The target was an Lrp/AsnC family transcriptional regulator from Clostridia, a member of a widespread family of prokaryotic DNA-binding proteins.

Target sequence: MASRAYLLIKVSDTLDKDAFIEAVSELEKKFEVDFVDPVVGKYDLVVMIETSGSIDELARSIENLSWITKVEVLKFVALQDKRCLSLYDIESLLGGA

The starting binder was an antibody Fv, a heavy and a light variable domain, numbered here sequentially along each chain.

Starting design: VH: QVQLVQSGAEVKKPGSSVKVSCKASGGTSIKYMDSWVRQAPGQGLEWMGSILSYKDFENYAQKFQGRVTITADESTSTAYMELSSLRSEDTAVYYCARSDRSGENHWGQGTLVTVSS VL: DIQMTQSPSSVSASVGDRVTITCRASQGVYGYLNWYQQKPGKAPKLLIYAASNLASGVPSRFSGSGSGTDFTLTISSLQPEDFATYYCQQFETTLTFGQGTKVEIK

Modelled complex:
């Protein structure tokens, strides 16, 4: 059974452009990583992972990379169990279209 | 229900190359890793390299860097491992193995490669 | 490459005994560790993935524990069919196997 999470990552301020590109490539090579998106804001990267192992242990492994200063884990919540959502409820979430 | 079937045993001369195939059937996952592992007679398991099929990334053990090439042909669902500049120490059973993200792990039956003069 | 050292190299034990096999990594692998069983003439079989998760169809007498650099495979009550060689394998940065531990039924 595979579990999914987003990882919110801050990187070292010492990375130049070439080092940053290489760092992103290093994450993209991991078997469990679906994508790595550079972002602007409180964090520098958003990474999605999927693993049958421990999300928290994978996150710790990633946090130990020398160019990473922080990893925050956001685990997925399955909304499929809400099969009772009506079309009206869905349209309300989408602004009544 | 993934099944991995490898090509047959080979006898090779020193200095030549060998290419072992591994055909997969019965799987539904597209996010998987194919690995090549060898075992010399009476010895332990030795990882040679892996390919991440969904990303076209290869990773090789340092010992084999420059002598091994791992490739895949998606149209035939077949992975290949080619080892060049063969020596007697390369006599071993060569396995392919596939792991997916659900925790499934499957191995081929092994391919004996004998290197002798 | 990360070096994996297994201990002991072999063990001779009786049916019903508790058997413990250890695996030490040269640097931290944070639960990225598998255990395999291999019987003579056969391909390896996955027993434990990600340090502690039992693979499908594996008897509950097998368990794995550990984190960082030190990992343990335990067979709580050894059975005659458990005669095999056991390998740990890390996949933190590359994939490397321990040298193996041969378990013999006495």
């Amino acid at each position: 059974m595979a579990s999914r999470a987003y990882l919110l990552i801050k990187v070292s301020d010492t990375l130049d452009k070439d080092a940053f590109i290489e760092a992103v490539s290093e994450l993209e090579k991991k078997f469990e990583v679906d994508f790595v998106d550079p972002v602007v804001g409180k964090y520098d990267l958003v990474v999605m992972i999927e693993t049958s192992g421990s999300i928290d242990e994978l996150a710790r492994s990633i946090e130990n990379l020398s160019w990473i200063t922080k990893v925050e884990v956001l685990k997925f919540v399955a909304l499929q169990d809400k099969r009772c959502l009506s079309l009206y409820d869905i349209e309300s979430l989408l602004g009544g279209a | 229900q993934v099944q991995l079937v490898q090509s047959g045993a080979e006898v090779k001369k020193p200095g030549s190359s060998v290419k072992v195939s591994c055909k997969a059937s019965g799987g539904t996952s597209i996010k998987y890793m194919d690995s090549w592992v060898r075992q010399a007679p009476g010895q332990g398991l030795e990882w040679m390299g892996s390919i991440l099929s969904y990303k076209d990334f290869e990773n090789y053990a340092q010992k084999f860097q420059g002598r091994v090439t791992i490739t895949a042909d998606e149209s035939t669902s077949t992975a290949y491992m080619e080892l060049s500049s063969l020596r007697s120490e390369d006599t071993a059973v060569y396995y392919c193995a596939r792991s997916d993200r659900s925790g499934e792990n499957h191995w081929g039956q092994g391919t004996l490669v004998t290197v002798s003069s | 490459d990360i070096q994996m050292t297994q201990s002991p190299s072999s063990v001779s034990a009786s049916v019903g005994d508790r058997v413990t096999i250890t695996c030490r990594a040269s640097q931290g692998v944070y639960g990225y560790l598998n255990w395999y069983q291999q019987k003579p003439g056969k391909a390896p079989k996955l027993l434990i993935y990600a340090a502690s998760n039992l693979a499908s169809g594996v008897p509950s007498r097998f368990s794995g524990s550990g984190s960082g650099t030190d990992f343990t495979l335990t067979i709580s009550s050894l059975q005659p069919e458990d005669f095999a060689t056991y390998y740990c394998q890390q996949f933190e940065t590359t994939l490397t196997f321990g040298q193996g531990t041969k378990v013999e039924i006495k």

Every structure and every outcome below is a model's computed view of the interface, not a laboratory measurement.

The starting design sat over a target loop centered on Phe31, with acidic residues Glu32, Asp34 and Glu50 close by. Heavy Arg101 was the most connected binder residue: its side chain formed salt bridges with target Asp34 and Glu50, hydrogen-bonded to the backbone of Phe31 and Val33, and packed against Phe31, Glu32 and Glu50. Heavy Lys31 also paired with Asp34. Heavy Met33, Leu52 and Tyr54 lay against Phe31, heavy Lys55 reached the backbone of Glu28, Lys30 and Val33, and heavy Phe57 covered Glu28 and Lys29. The light chain gripped a neighboring helix, with Tyr30 on Ser61 and Asn64, Tyr32 on Leu58, and Glu92 hydrogen-bonded to Ser61.

Round 1 combined heavy leucine 52 to methionine with heavy aspartate 100 to threonine. The pair ranked better than the starting design and became the template. Met52 kept the packing on target Phe31 that Leu52 had made, and residue 100 stayed at the margin of Phe31 either way. Removing a negative charge near an acidic part of the target may have helped, but the contacts do not show it, and the two substitutions were not separated.

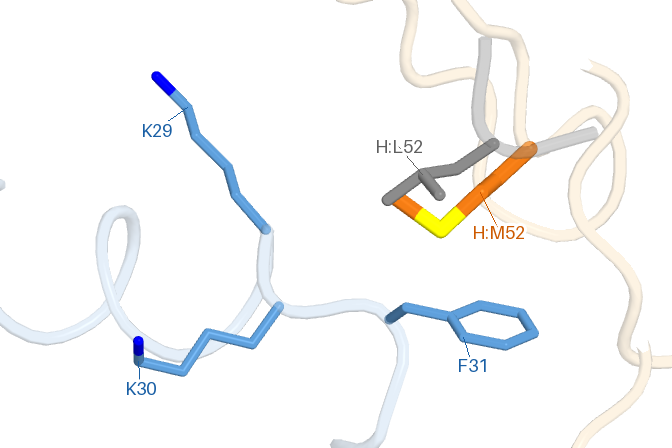
Heavy leucine 52 to methionine beside target Lys29, Lys30 and Phe31, with the old side chain in gray, the new one in orange and the target residues in blue. Dashes in these pictures mark polar contacts in a single prediction; the discussion ignores those that don't recur across predictions.

Round 2 tested heavy tyrosine 54 to leucine and heavy arginine 101 to leucine together. Computed binding went down sharply, and the template stayed as it was. Tyr54 had hydrogen-bonded to the backbone of target Phe31, while Arg101 had held Asp34 and Glu50. The model could not place the altered binder with confidence, probably in part because leucine has no charge to offer those two acids.

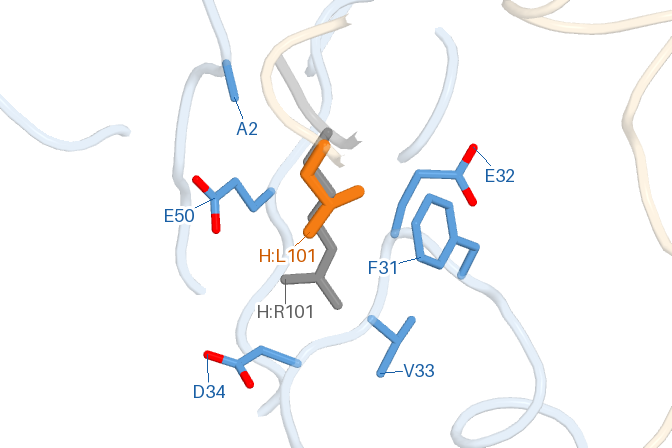
Heavy arginine 101 to leucine, with target Phe31, Asp34 and Glu50 among the residues drawn.

Round 3 brought in heavy arginine 101 to alanine and light tyrosine 49 to leucine. This was predicted to be strongly damaging, so neither substitution was kept. Alanine is small and uncharged, and could not replace the arginine's salt bridges to target Asp34 and Glu50. Light Tyr49 had packed on target Ser52, but its share of the loss cannot be told apart, since no dependable new arrangement was predicted.

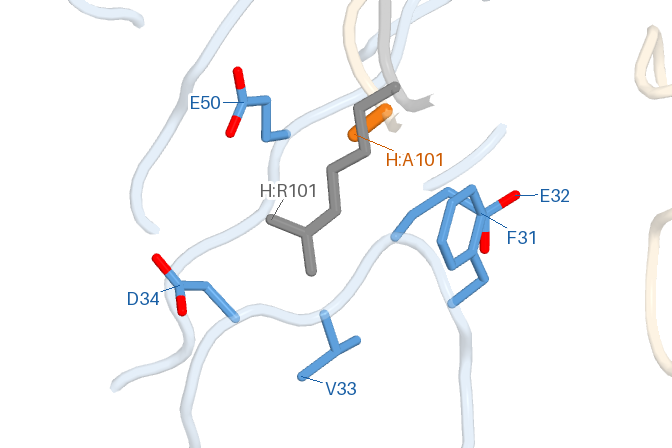
Heavy arginine 101 to alanine near target Phe31, Asp34 and Glu50.

Round 4 paired heavy phenylalanine 57 to tryptophan with heavy arginine 101 to histidine. The result was a much poorer predicted binder, and the template was unchanged. Phe57 had rested on target Lys29, and Arg101 on its acidic cluster; neither replacement was confidently positioned. Histidine is shorter than arginine and often uncharged, which likely makes it a weak substitute facing Asp34 and Glu50. The effect of Trp57 remained unresolved.

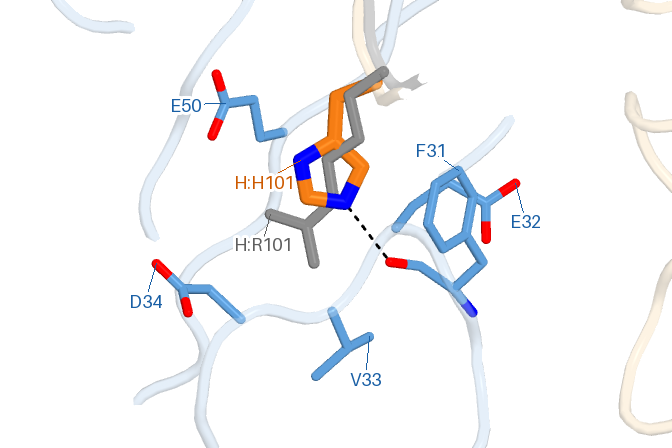
Heavy arginine 101 to histidine, shown with target Glu32, Asp34 and Glu50 among its neighbors.

Round 5 joined heavy arginine 101 to histidine with light glutamate 92 to serine. It ranked far worse, and the template carried on unaltered. Light Glu92 had hydrogen-bonded to target Ser61, on the helix side of the interface, while Arg101 had anchored the loop side. No trustworthy placement emerged for either new residue. The histidine's weaker charge again offers a plausible partial reason, though the light-chain change may have contributed.

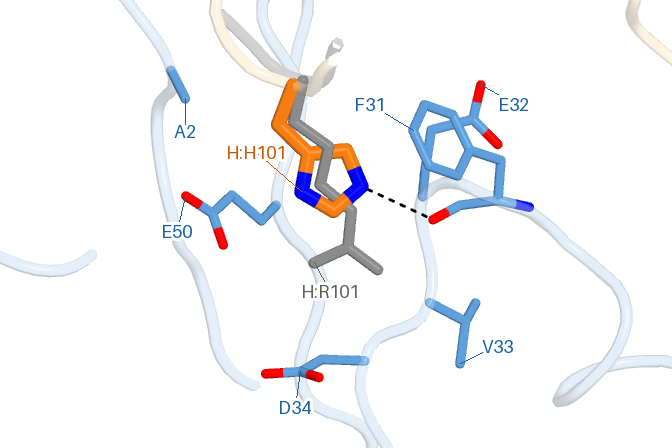
Heavy arginine 101 to histidine in the round with light glutamate 92 to serine, with target Phe31, Asp34 and Glu50 drawn.

Round 6 put heavy tyrosine 54 to asparagine alongside heavy arginine 101 to histidine. Computed binding fell by a large margin, leaving the template in place. Tyr54 had contributed a hydrogen bond to the backbone of target Phe31, and asparagine is a smaller, non-aromatic residue. With the arginine replaced as well, the model lost its confident view of the interface, and the two effects could not be divided.

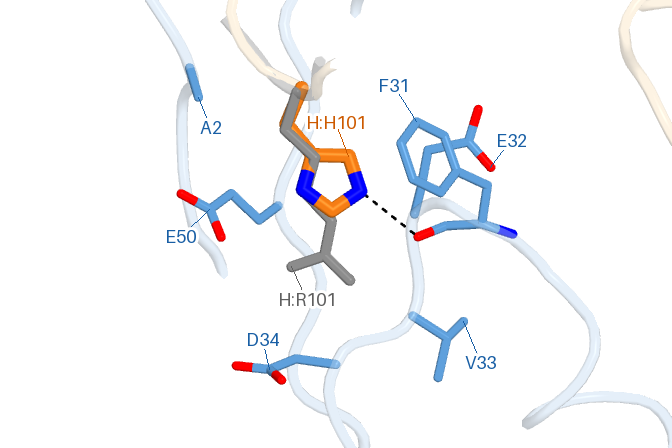
Heavy arginine 101 to histidine in the round with heavy tyrosine 54 to asparagine, with target Glu32, Val33 and Asp34 among the residues drawn.

Round 7 introduced heavy serine 99 to leucine and light tyrosine 32 to leucine. The combination was predicted to be tolerated, with little net change, and it did not replace the template. Leu99 packed on target Phe31, where Ser99 had only brushed it. Light Leu32, in turn, made much slighter contact with Glu32 and Leu58 than Tyr32 had. A gain on one chain may have offset a loss on the other.

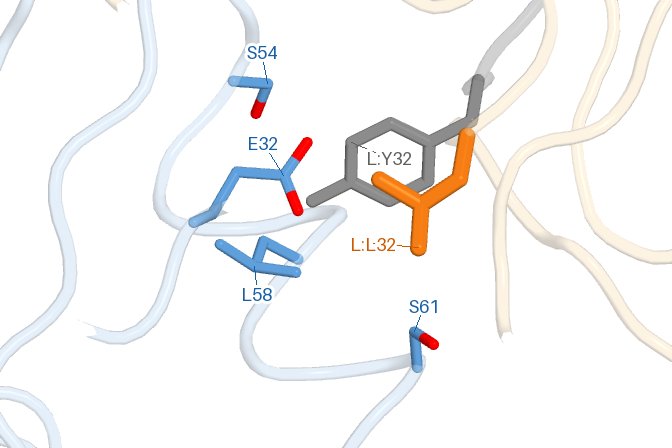
Light tyrosine 32 to leucine, with target Glu32, Leu58 and Ser61 among the residues drawn.

Round 8 set heavy tyrosine 32 to arginine beside light phenylalanine 91 to tyrosine. The pair was a poorer predicted binder, and the template stood. Heavy residue 32 remained at the edge of target Phe31 before and after. Light Phe91 had packed on Phe31, but Tyr91 only grazed Glu32, and light Glu92 lost its hydrogen bond to Ser61. The added hydroxyl may suit that greasy contact less well, though the heavy-chain change could also have mattered.

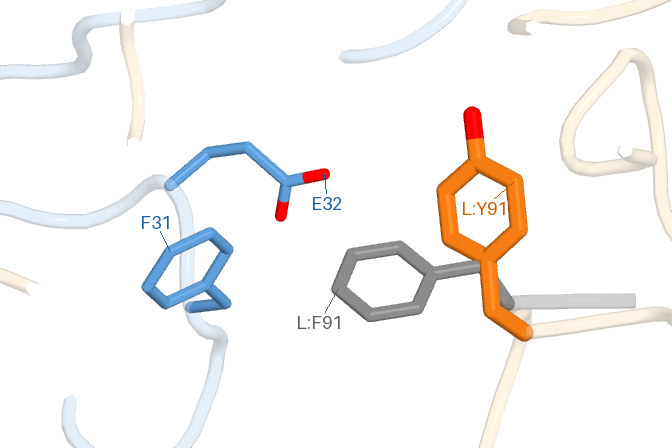
Light phenylalanine 91 to tyrosine near target Phe31 and Glu32.

Round 9 made heavy tyrosine 54 to leucine and heavy serine 102 to valine. Computed binding went down, and both were set aside. Leu54 held no steady target contact, whereas Tyr54 had hydrogen-bonded to the backbone of Phe31; leucine's side chain cannot form such a bond. Val102 sat loosely near Met1, Ala2 and Ser52, without the backbone hydrogen bond that Ser102 had shared with Met1.

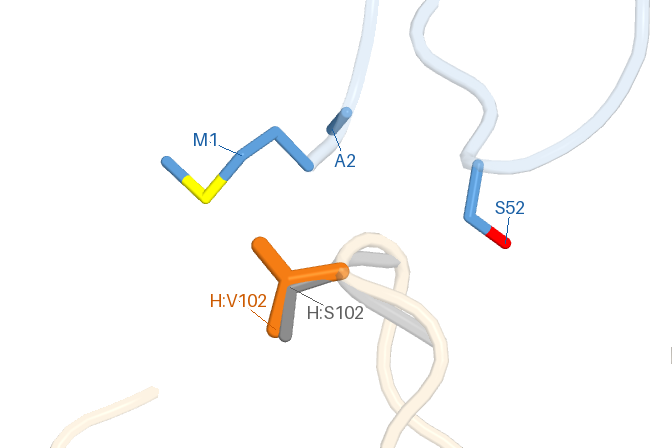
Heavy serine 102 to valine beside target Met1, Ala2 and Ser52.

Round 10 coupled heavy phenylalanine 57 to tyrosine with heavy arginine 101 to proline. It was predicted to be harmful, and the template did not move. Tyr57 still packed on target Lys29. Pro101 kept some packing on Phe31 and Glu50 and the backbone link to Ser52, but the salt bridges to Asp34 and Glu50 were gone, as expected for an uncharged residue. Their absence is the likeliest reason for the decline.

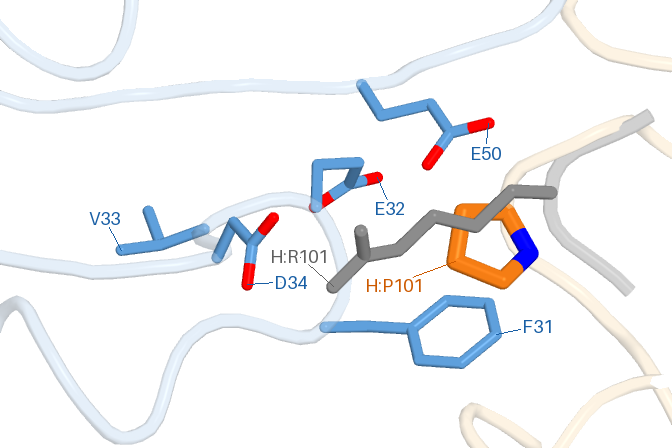
Heavy arginine 101 to proline, with target Phe31, Asp34 and Glu50 among the residues drawn.

Round 11 used heavy phenylalanine 57 to tyrosine with heavy serine 102 to glutamate. This ranked better, and both substitutions entered the template. Tyr57 packed on target Lys29 as Phe57 had. Glu102 touched Met1 and Ser52 only lightly and gave up the backbone hydrogen bond to Met1, while heavy Tyr54 gained packing on Phe31. These contacts do not clearly account for the improvement, and neither substitution can claim it alone.

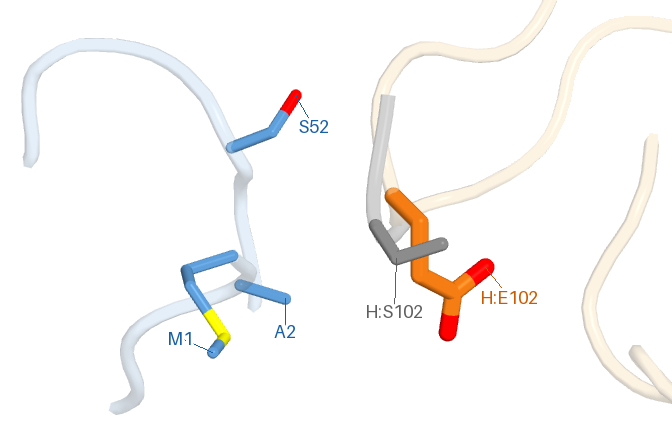
Heavy serine 102 to glutamate beside target Met1, Ala2 and Ser52.

Round 12 matched heavy arginine 101 to isoleucine with light glycine 31 to serine. Computed binding dropped, and the template was retained. Ile101 still packed on target Phe31 and Glu50 but lost every hydrogen bond and salt bridge. Heavy Lys31 picked up a salt bridge with Glu50, and light Ser31 a hydrogen bond to Glu57. These gains apparently did not make up for the missing positive charge at position 101.

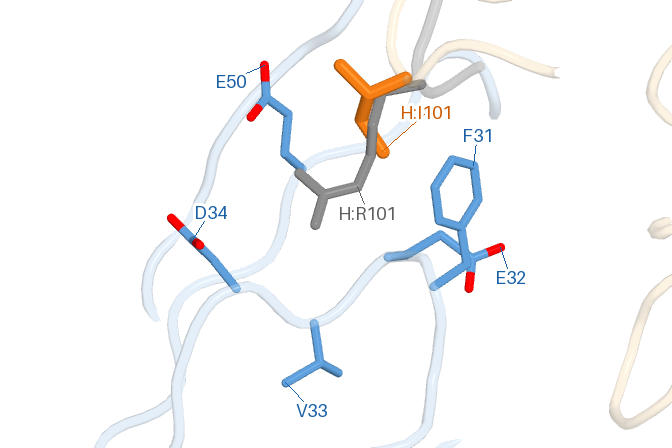
Heavy arginine 101 to isoleucine, with target Phe31, Asp34 and Glu50 among the residues drawn.

Round 13 changed heavy lysine 31 to glycine and heavy glycine 103 to asparagine. The outcome was predicted to be severely damaging, and nothing was carried forward. Lys31 had formed a salt bridge with target Asp34, which glycine, lacking a side chain, cannot do. Gly103 had lain lightly against Ser52. As the new interface was not confidently modeled, the contribution of Asn103 stayed unknown.

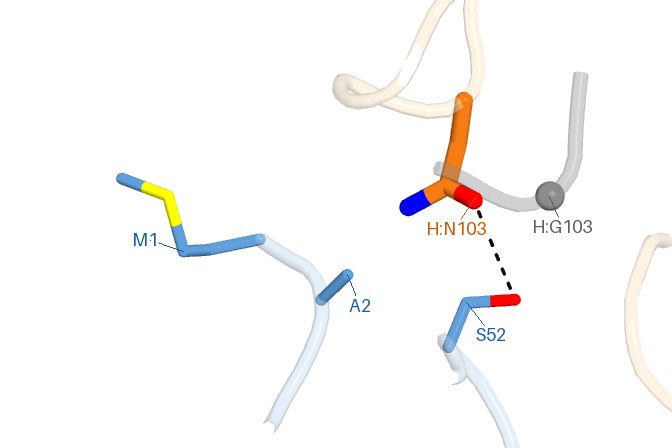
Heavy glycine 103 to asparagine near target Met1, Ala2 and Ser52.

Round 14 took heavy tyrosine 54 to phenylalanine together with heavy arginine 101 to asparagine. It was a far poorer predicted binder, and the template held. Phe54 kept the aromatic ring but not the hydroxyl of Tyr54, which had both packed on target Phe31 and hydrogen-bonded to its backbone. Asn101 is polar but uncharged, so the pairing with Asp34 and Glu50 was probably the costlier loss, although no reliable new contacts were available to confirm it.

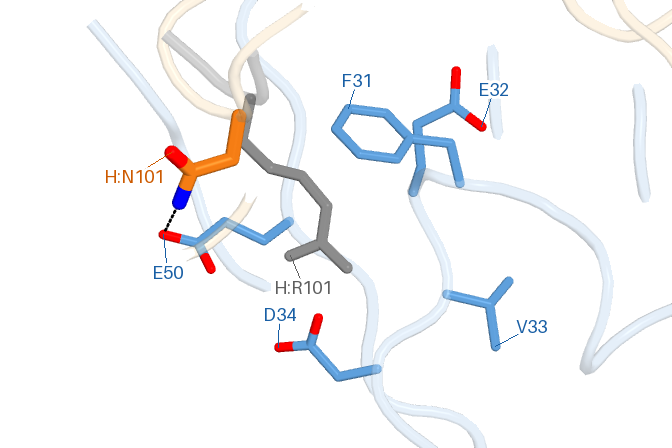
Heavy arginine 101 to asparagine, with target Glu32, Asp34 and Glu50 among the residues drawn.

Round 15 reversed two earlier changes, heavy threonine 100 to aspartate and heavy glutamate 102 to serine. The reversal ranked worse, and the template kept Thr100 and Glu102. Both positions touched the target only lightly before and after, at Phe31 for residue 100 and at Met1 and Ser52 for residue 102. Heavy Tyr54, however, lost its hydrogen bond and its packing on Phe31. Why distant contacts shifted is not evident from the model.

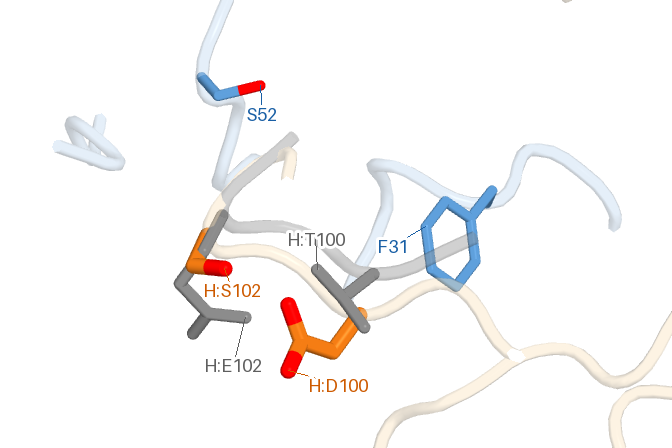
Heavy threonine 100 to aspartate and heavy glutamate 102 to serine, with target Phe31 and Ser52.

Round 16 included heavy serine 99 to threonine and light tyrosine 32 to histidine. The two together were predicted to be advantageous and joined the template. Thr99 still only skimmed target Phe31. Light His32 kept packing on Leu58 and exchanged packing on Glu32 for a hydrogen bond to it. A polar ring that can bond to an acid while covering a leucine may suit this spot, though Thr99 was not tested separately.

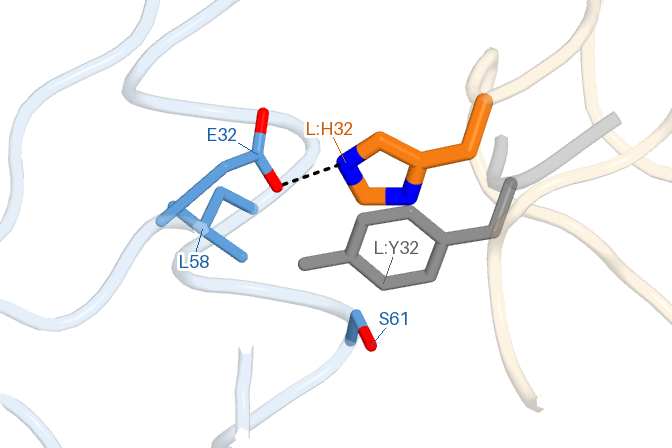
Light tyrosine 32 to histidine beside target Glu32, Leu58 and Ser61.

Round 17 placed light glycine 31 to aspartate with light histidine 32 to phenylalanine. The change was predicted to be harmless, about level with the template, which was not replaced. Phe32 packed on target Glu57, Leu58 and Ser61 but lost the hydrogen bond to Glu32. Asp31 gained contact with Glu57, yet set one negative charge near another. Added packing and this likely repulsion may have balanced out.

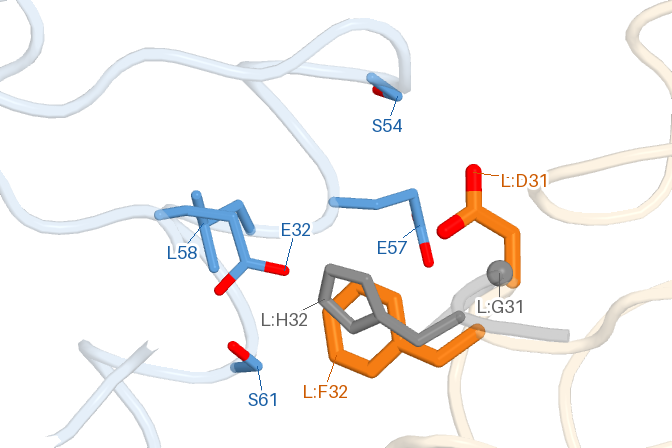
Light glycine 31 to aspartate and light histidine 32 to phenylalanine, with target Glu32, Glu57 and Leu58 among the residues drawn.

The best design was therefore the template from round 16. It carried heavy Met52, Tyr57, Thr99, Thr100 and Glu102 and light His32, and ranked far better than the starting design, with moderate confidence in its predicted interface.

Final design: VH: QVQLVQSGAEVKKPGSSVKVSCKASGGTSIKYMDSWVRQAPGQGLEWMGSIMSYKDYENYAQKFQGRVTITADESTSTAYMELSSLRSEDTAVYYCARTTREGENHWGQGTLVTVSS VL: DIQMTQSPSSVSASVGDRVTITCRASQGVYGHLNWYQQKPGKAPKLLIYAASNLASGVPSRFSGSGSGTDFTLTISSLQPEDFATYYCQQFETTLTFGQGTKVEIK

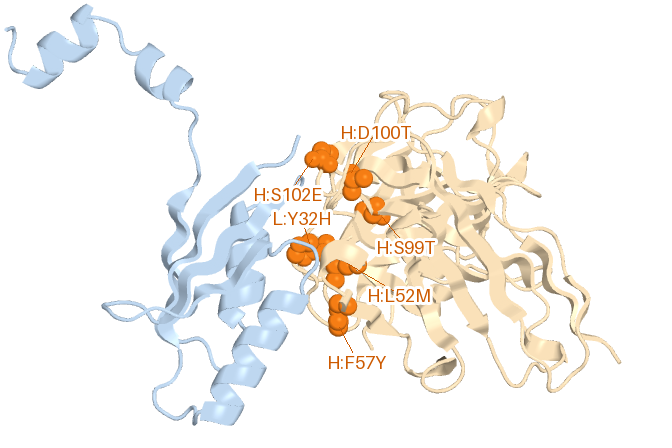
The whole final complex, with the target in pale blue, the binder in pale orange and the side chains that differ from the start as orange spheres.

Taken together, the predictions favor a binder that brings positive charge to the target's acidic patch. Heavy Arg101, facing Asp34 and Glu50, was the clearest requirement: leucine, alanine, histidine, proline, isoleucine and asparagine all ranked worse there, though always with a second substitution present. Heavy Lys31, paired with Asp34, appeared worth keeping, on the evidence of one combined test.

Around target Phe31, the predictions favor side chains that can pack, such as heavy Met33 and Met52. Tyrosine at heavy 54 looked preferable to leucine, asparagine or phenylalanine, but every one of those tests was also a paired one. Heavy 57 accepted phenylalanine or tyrosine over Lys29. Threonine at heavy 100 and glutamate at heavy 102 were favored in combination, for reasons the contacts leave open.

On the helix side, light position 32 needs a side chain that covers Leu58, and histidine, which also reached Glu32, was in the best-ranked pair; leucine and phenylalanine brought no net gain in theirs. The main things to avoid are uncharged or weakly charged replacements for heavy Arg101 and the loss of heavy Lys31. Extra negative charge beside Glu57 showed no benefit.